Scientist: The starting design is an antibody Fv against an HMA domain-containing protein from a flowering plant.

The target sequence is: MANVVELKVGLHCDECIKKILRAIKKIEDIETYDIDKQLSKVTVTGNVTTEEVIKVIHKVGKQASNWGQQEPSADNCYSYSV

The starting Fv is: VH: EVQLVESGGGLVQPGGSLRLSCAASGFTIRTNEMSWVRQAPGKGLEWVANIYPPVGVTYYLDSLKGRFTISRDNAKNSLYLQMNSLRAEDTAVYYCARQPHPGKNEPGPWGQGTLVTVSS VL: DIQMTQSPSSLSASVGDRVTITCRASQGVDDDLAWYQQKPGKAPKLLLYAADRLGSGVPSRFSGSGSGTDFTLTISSLQPEDFATYYCQQSYSTPETFGQGTKVEIK

Co-folded model of the target and the binder:
Amino acid sequence: MANVVELKVGLHCDECIKKILRAIKKIEDIETYDIDKQLSKVTVTGNVTTEEVIKVIHKVGKQASNWGQQEPSADNCYSYSV
Amino acid sequence: EVQLVESGGGLVQPGGSLRLSCAASGFTIRTNEMSWVRQAPGKGLEWVANIYPPVGVTYYLDSLKGRFTISRDNAKNSLYLQMNSLRAEDTAVYYCARQPHPGKNEPGPWGQGTLVTVSS
Amino acid sequence: DIQMTQSPSSLSASVGDRVTITCRASQGVDDDLAWYQQKPGKAPKLLLYAADRLGSGVPSRFSGSGSGTDFTLTISSLQPEDFATYYCQQSYSTPETFGQGTKVEIK
Repeated sequence: MANVVELKVGLHCDECIKKILRAIKKIEDIETYDIDKQLSKVTVTGNVTTEEVIKVIHKVGKQASNWGQQEPSADNCYSYSV
Repeated sequence: EVQLVESGGGLVQPGGSLRLSCAASGFTIRTNEMSWVRQAPGKGLEWVANIYPPVGVTYYLDSLKGRFTISRDNAKNSLYLQMNSLRAEDTAVYYCARQPHPGKNEPGPWGQGTLVTVSS
Repeated sequence: DIQMTQSPSSLSASVGDRVTITCRASQGVDDDLAWYQQKPGKAPKLLLYAADRLGSGVPSRFSGSGSGTDFTLTISSLQPEDFATYYCQQSYSTPETFGQGTKVEIK
């Protein structure tokens, strides 16, 4: 039941990374997670789906897409716009 | 059994450097959020630094940036704290800790601590 | 930075008493709050996380409540092994600050 979810998420600044960390830490069925700042990549393993992880990331005001897809748009470090 | 064992504390002069080590057993440091927390004699707990898995994104107490560096060696399953330009106010017991994960009912282990004394 | 203020700073109580300790955050921290117990010369031990969830092996006499800025730790019937110092810690934002501690002493 463990899945590997790989997402593209804007990780340009510390505030963006803090938001993602807060979101990921709220997911109860995660086994592991990884944040790659240079690749703008978030990896999550556990009893989770891509949809569930994207939903949680959206809740903190960040956009996410499957790894290898288009870069998320409207993402910025101040999170005052979408 | 899950254990954390700190080492490397001791007496050091102001301006000196010291490297603390934290050996983990029973779990993999690479996949866990790890912290250093300190406690000055007779005082409360103070968060020092975090390292997040597995790439190793780090955060520090602002007053310690540039002087302290948290790091790890995944092959040795060990966490480190490099402390430079030490000052008397850095005197404390230093604990390494695994941070609790929201989806688990386990207490995170803390080490027993290692004492750092900064004194002339 | 988010300041965590515990109340009271110390208290004296008897075995069997109900004990309540509060923790107030200077800004909202959702439920990203943990409680730790520390005995002299020992490392802190996790009691509660996510404001109200018990750590593994923690007796059910410990309970937590609150969200946002105001949190409580309750010990429903104080036992001899519960005389210790208790700390809250927020993990909502960096730095992940602790309260100043509450010492629970035997009366």

How does it sit on the target?

Colleague: The predictions give it no reliable placement. Every structure and outcome here is computed, and none rests on measured binding. H: and L: mark the antibody's heavy and light chains, while unprefixed residues belong to the target. Numbering runs sequentially along each chain and follows no antibody scheme. The parent is the best design so far.

Scientist: If H:H101L were the only difference from the start, would binding remain the same?

Colleague: No, it is predicted to increase. With H:His101 in CDR-H3 there is no dependable pose, whereas H:Leu101 rests against Lys25, Ile30 and Tyr33. Leucine plausibly suits this patch because an isoleucine, an aromatic ring and a lysine's carbon chain all offer nonpolar surface. This design becomes the parent.

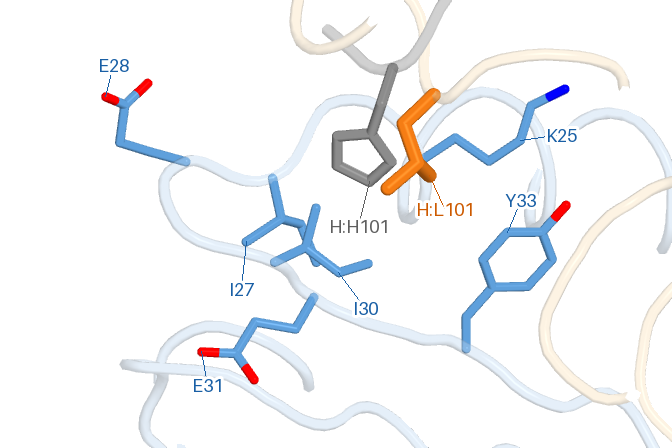
H:H101L near target Lys25, Ile30 and Tyr33, with the old side chain gray, the new one orange and target residues blue. Each close-up shows one of several predicted models, with close polar atoms joined by dashes; only those that persist from model to model count as bonds in the text.

Scientist: How would binding shift if the parent took on H:V55G?

Colleague: It would probably strengthen a great deal. H:Val55 in CDR-H2 only grazes Asp36, and glycine makes no consistent contact, so the contacts don't explain the gain. Glycine may allow a turn that valine strains. The substitution is carried forward.

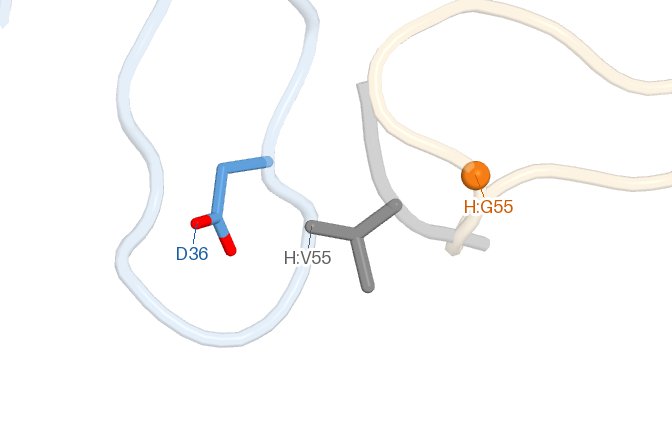
H:V55G beside target Asp36.

Scientist: Might you tell me whether H:P53K makes this a weaker binder?

Colleague: Yes, far weaker in the predictions. H:Pro53, also in CDR-H2, lies against Tyr33 and forms a backbone-to-backbone hydrogen bond with Ile35, both on a target strand. With lysine, the antibody no longer has a reliable placement. Proline's ring may hold the loop in a shape that fits the strand, so the parent keeps it.

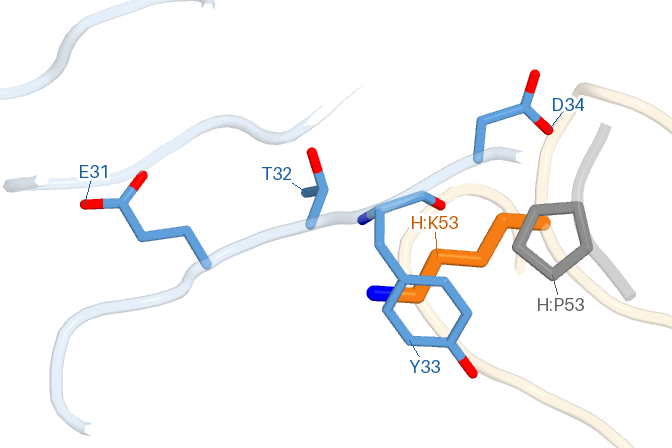
H:P53K with target Glu31, Thr32, Tyr33 and Asp34.

Scientist: Is L:Y92S deleterious to binding?

Colleague: No, it is predicted to be neutral. L:Tyr92 in CDR-L3 leans on Arg22, in a target helix. Serine hydrogen-bonds to that arginine instead, and L:Asp30 gains a salt bridge to it. The polar contacts may offset the lost packing, and the parent stands.

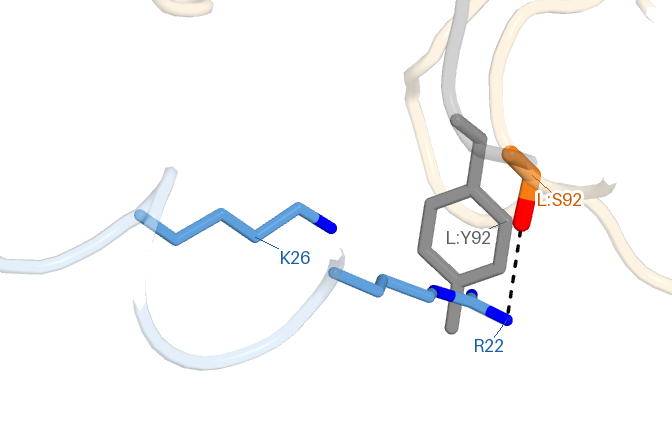
L:Y92S with target Arg22 and Lys26.

Scientist: How would you classify the effect of H:P53I on affinity: enhancing, neutral or detrimental?

Colleague: Strongly detrimental, as modelled. Isoleucine keeps both the Tyr33 packing and the backbone bond to Ile35, but its neighbours suffer. H:Arg30 loses its salt bridge with Asp34, H:Tyr52 comes off Tyr33, and H:Val57 comes off Ile35, although H:Lys104 gains packing on Ile30. This suggests that proline positions the surrounding residues, and it stays.

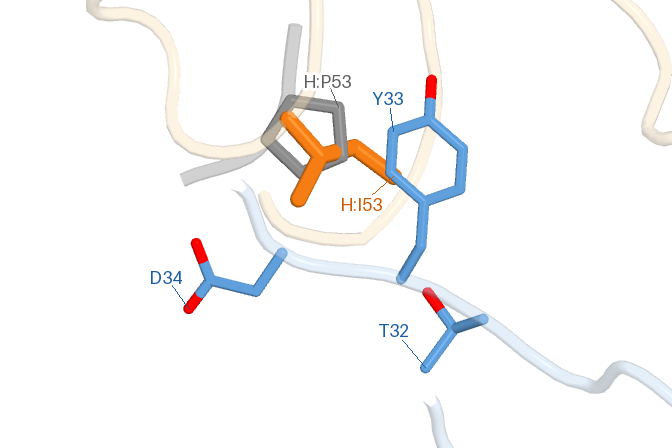
H:P53I with target Thr32, Tyr33 and Asp34.

Scientist: Is L:T94D an upgrade or a downgrade?

Colleague: Neither; the prediction is a sideways move. L:Thr94 in CDR-L3 just brushes Lys18, and aspartate makes a backbone hydrogen bond with it. No salt bridge appears there, so placing an acid near a lysine need not pair their charges. Threonine is retained.

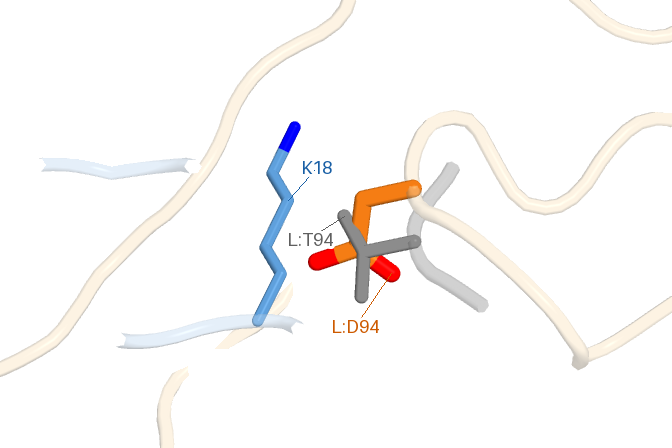
L:T94D beside target Lys18.

Scientist: With L:D30Y as the only change, would binding remain the same?

Colleague: Yes, it is expected to stay about level. L:Asp30 in CDR-L1 has only a glancing contact with Lys26, and tyrosine finds no lasting partner. H:Lys104 picks up packing on Ile30 without evident benefit. Position 30 of the light chain seems peripheral, and the parent is unchanged.

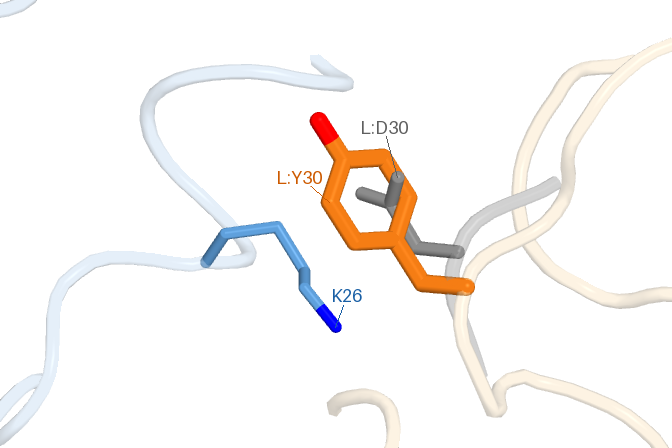
L:D30Y beside target Lys26.

Scientist: How would binding shift with H:Y52L?

Colleague: It would likely weaken. H:Tyr52 in CDR-H2 spans Leu21 on the helix and Tyr33 on the strand, while leucine reaches only Leu21. H:Glu33 gains a hydrogen bond to Tyr33, but the design still falls behind. The shorter, branched side chain may fill this space less well, so tyrosine stays.

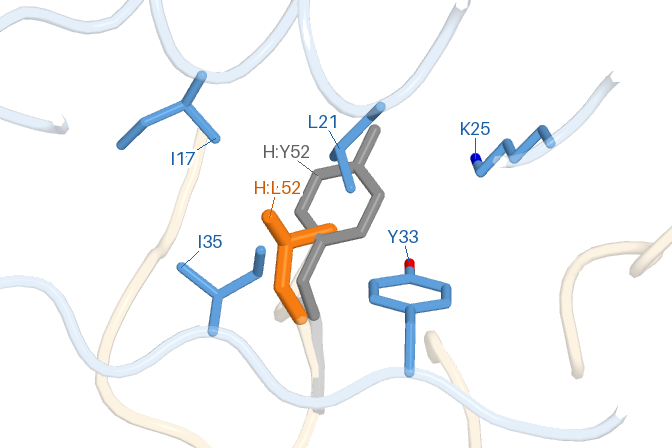
H:Y52L among target Ile17, Leu21, Lys25, Tyr33 and Ile35.

Scientist: I was wondering whether L:P95E makes it a weaker binder.

Colleague: Not weaker; it is predicted to be stronger. Neither proline nor glutamate at this CDR-L3 position touches the target consistently, yet new hydrogen bonds appear elsewhere. H:Glu33 bonds to Tyr33, while H:Tyr52 and the backbone of L:Ser91 both bond to Lys18. The effect looks indirect, perhaps because the loop settles differently without proline. This is the new parent.

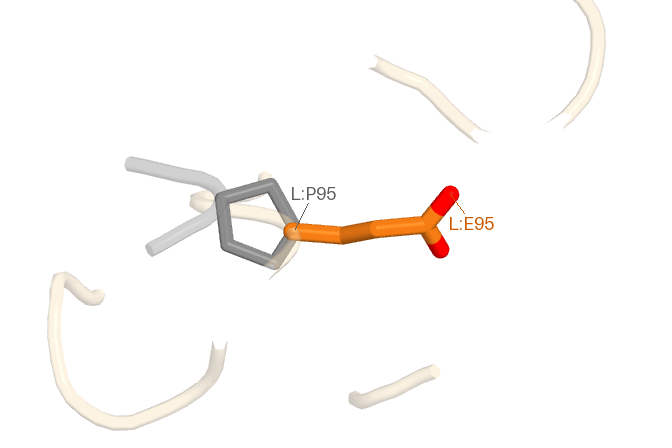
L:P95E, with no target residue close enough to be drawn.

Scientist: Is H:Y52M deleterious?

Colleague: No, it computes as neutral. Methionine keeps the packing on Leu21 but gives up tyrosine's contact with Tyr33 and its hydrogen bond to Lys18. Meanwhile L:Thr94 gains packing and a hydrogen bond with Glu15, which may compensate. Leucine also lost Tyr33, so that loss alone cannot explain its decline. Methionine's flexibility might help, though the parents differ too. Tyrosine remains.

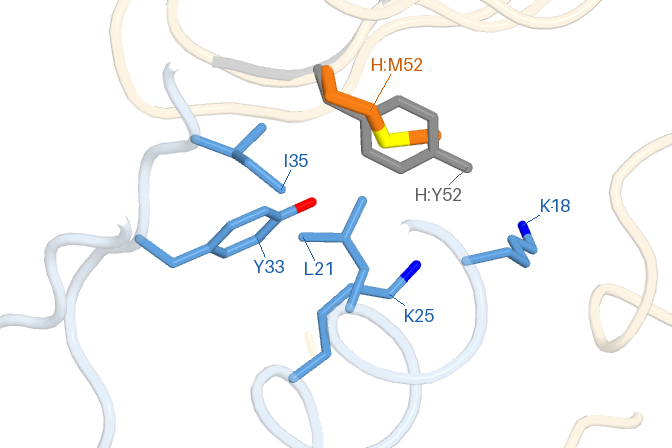
H:Y52M among target Lys18, Leu21, Lys25, Tyr33 and Ile35.

Scientist: Would you class H:E33P as enhancing, neutral or detrimental?

Colleague: Detrimental, by prediction. H:Glu33 in CDR-H1 forms a salt bridge with Lys25 and a hydrogen bond with Tyr33. Proline can make neither and merely skims Tyr33. The pose shifts, separating H:Leu101 from Lys25 and breaking the bond from H:Tyr52 to Lys18. H:Tyr59 swaps its bond to the backbone of Asp14 for another with that residue, and H:Pro102 gains packing on Ile24 and Ile30. The glutamate appears to anchor the pose, and it is kept.

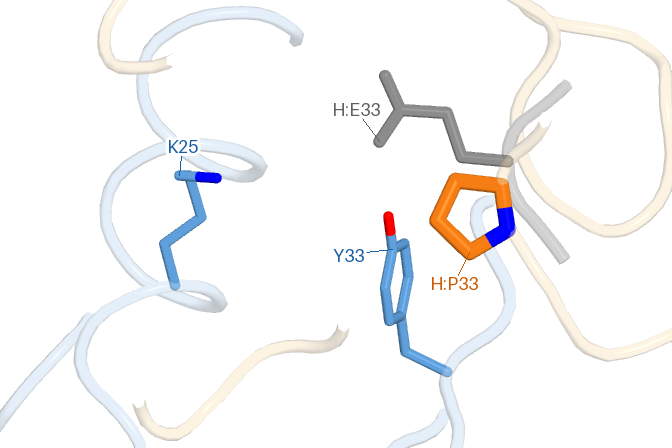
H:E33P with target Lys25 and Tyr33.

Scientist: Is L:Y92F an upgrade or a downgrade?

Colleague: Neither, as modelled. Phenylalanine preserves tyrosine's packing and backbone hydrogen bond with Arg22, so the hydroxyl looks dispensable. Elsewhere, H:Lys104 gains contact with Ile30 and H:Glu33 loses its bond to Tyr33. The parent stands.

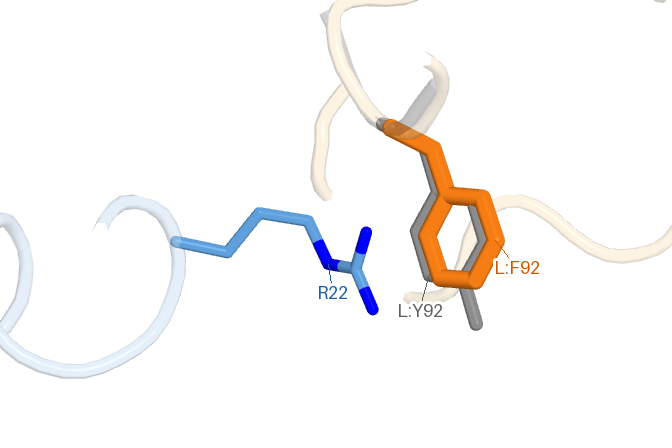
L:Y92F beside target Arg22.

Scientist: If H:V57D were the only difference from the parent, would binding remain the same?

Colleague: No, it is predicted to fall sharply. H:Val57 in CDR-H2 nestles against Ile17 and Ile35. Aspartate loses Ile17 and lies against Ile35 and Lys37 without forming a salt bridge, and the bond from H:Glu33 to Tyr33 also goes. Pressing an unpaired charge against nonpolar surface is probably costly, since it must shed water. Valine stays.

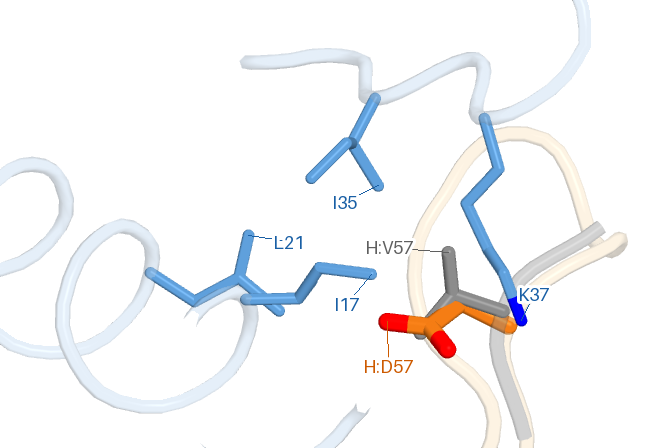
H:V57D among target Ile17, Leu21, Ile35 and Lys37.

Scientist: How would binding shift if the parent took on H:P53W?

Colleague: It would likely weaken greatly. Tryptophan packs against Tyr33 and Asp34 and hydrogen-bonds to the backbone of Tyr33, but proline's backbone bond with Ile35 is gone. Charged, aliphatic and aromatic replacements all fare badly, which points to proline's compact, constrained shape as what matters. It is retained.

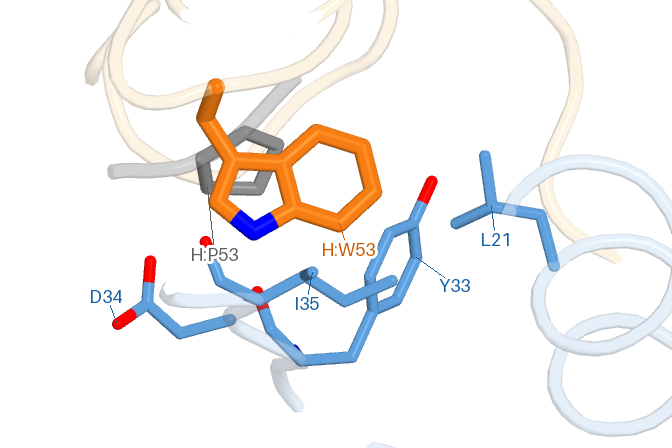
H:P53W with target Leu21, Tyr33, Asp34 and Ile35.

Scientist: Does L:S93G make it a weaker binder?

Colleague: Not weaker, just about equivalent in the predictions. L:Ser93 in CDR-L3 scarcely meets Lys18, while glycine makes a backbone hydrogen bond to it. Against that, H:Glu33 loses its bond to Tyr33, H:Pro102 leaves Lys25, and L:Thr94 leaves Asp14. The changes may roughly cancel, and serine stays.

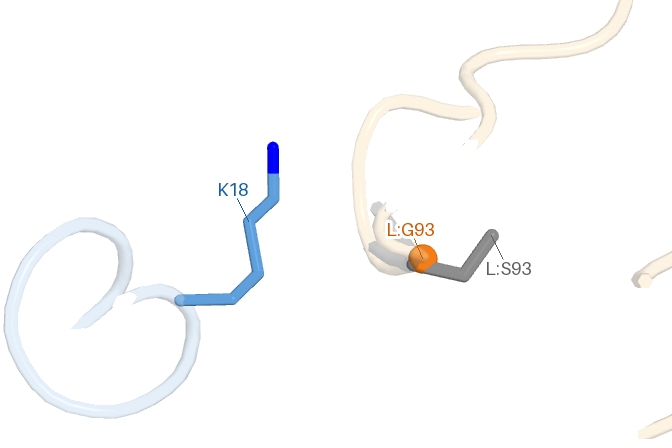
L:S93G beside target Lys18.

Scientist: Which design is best overall?

Colleague: The one carrying H:H101L+H:V55G+L:P95E. It has a confidently modelled interface and is predicted to bind far better than the start.

Its sequence is: VH: EVQLVESGGGLVQPGGSLRLSCAASGFTIRTNEMSWVRQAPGKGLEWVANIYPPGGVTYYLDSLKGRFTISRDNAKNSLYLQMNSLRAEDTAVYYCARQPLPGKNEPGPWGQGTLVTVSS VL: DIQMTQSPSSLSASVGDRVTITCRASQGVDDDLAWYQQKPGKAPKLLLYAADRLGSGVPSRFSGSGSGTDFTLTISSLQPEDFATYYCQQSYSTEETFGQGTKVEIK

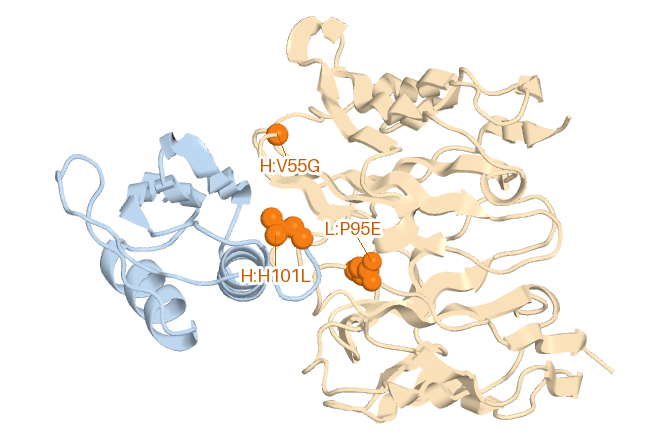
The final complex, with the target pale blue, the binder pale orange and the side chains that differ from the start as orange spheres.

Scientist: What does this target want from a binder?

Colleague: The predictions favor nonpolar contact across its helix and strand. That means leucine at H:101 against Lys25, Ile30 and Tyr33, valine at H:57 against Ile17 and Ile35, and tyrosine or methionine at H:52 against Leu21. They strongly favor H:Pro53 at the strand's edge, and prefer glycine at H:55 and glutamate at L:95, although neither touches the target steadily.

Complementary charges surround that core. H:Glu33 pairs with Lys25, L:Glu96 with Lys18, L:Asp31 with Lys26, L:Asp32 with Arg22 and Lys26, and H:Arg30 with Asp34. Of these binder residues, only H:Glu33 is probed by substitution. L:30 and L:92 through L:94 tolerate the changes tried without predicted gain.

The predictions argue against replacing H:Pro53, putting aspartate at H:57 or leucine at H:52, and trading the acid at H:33 for proline.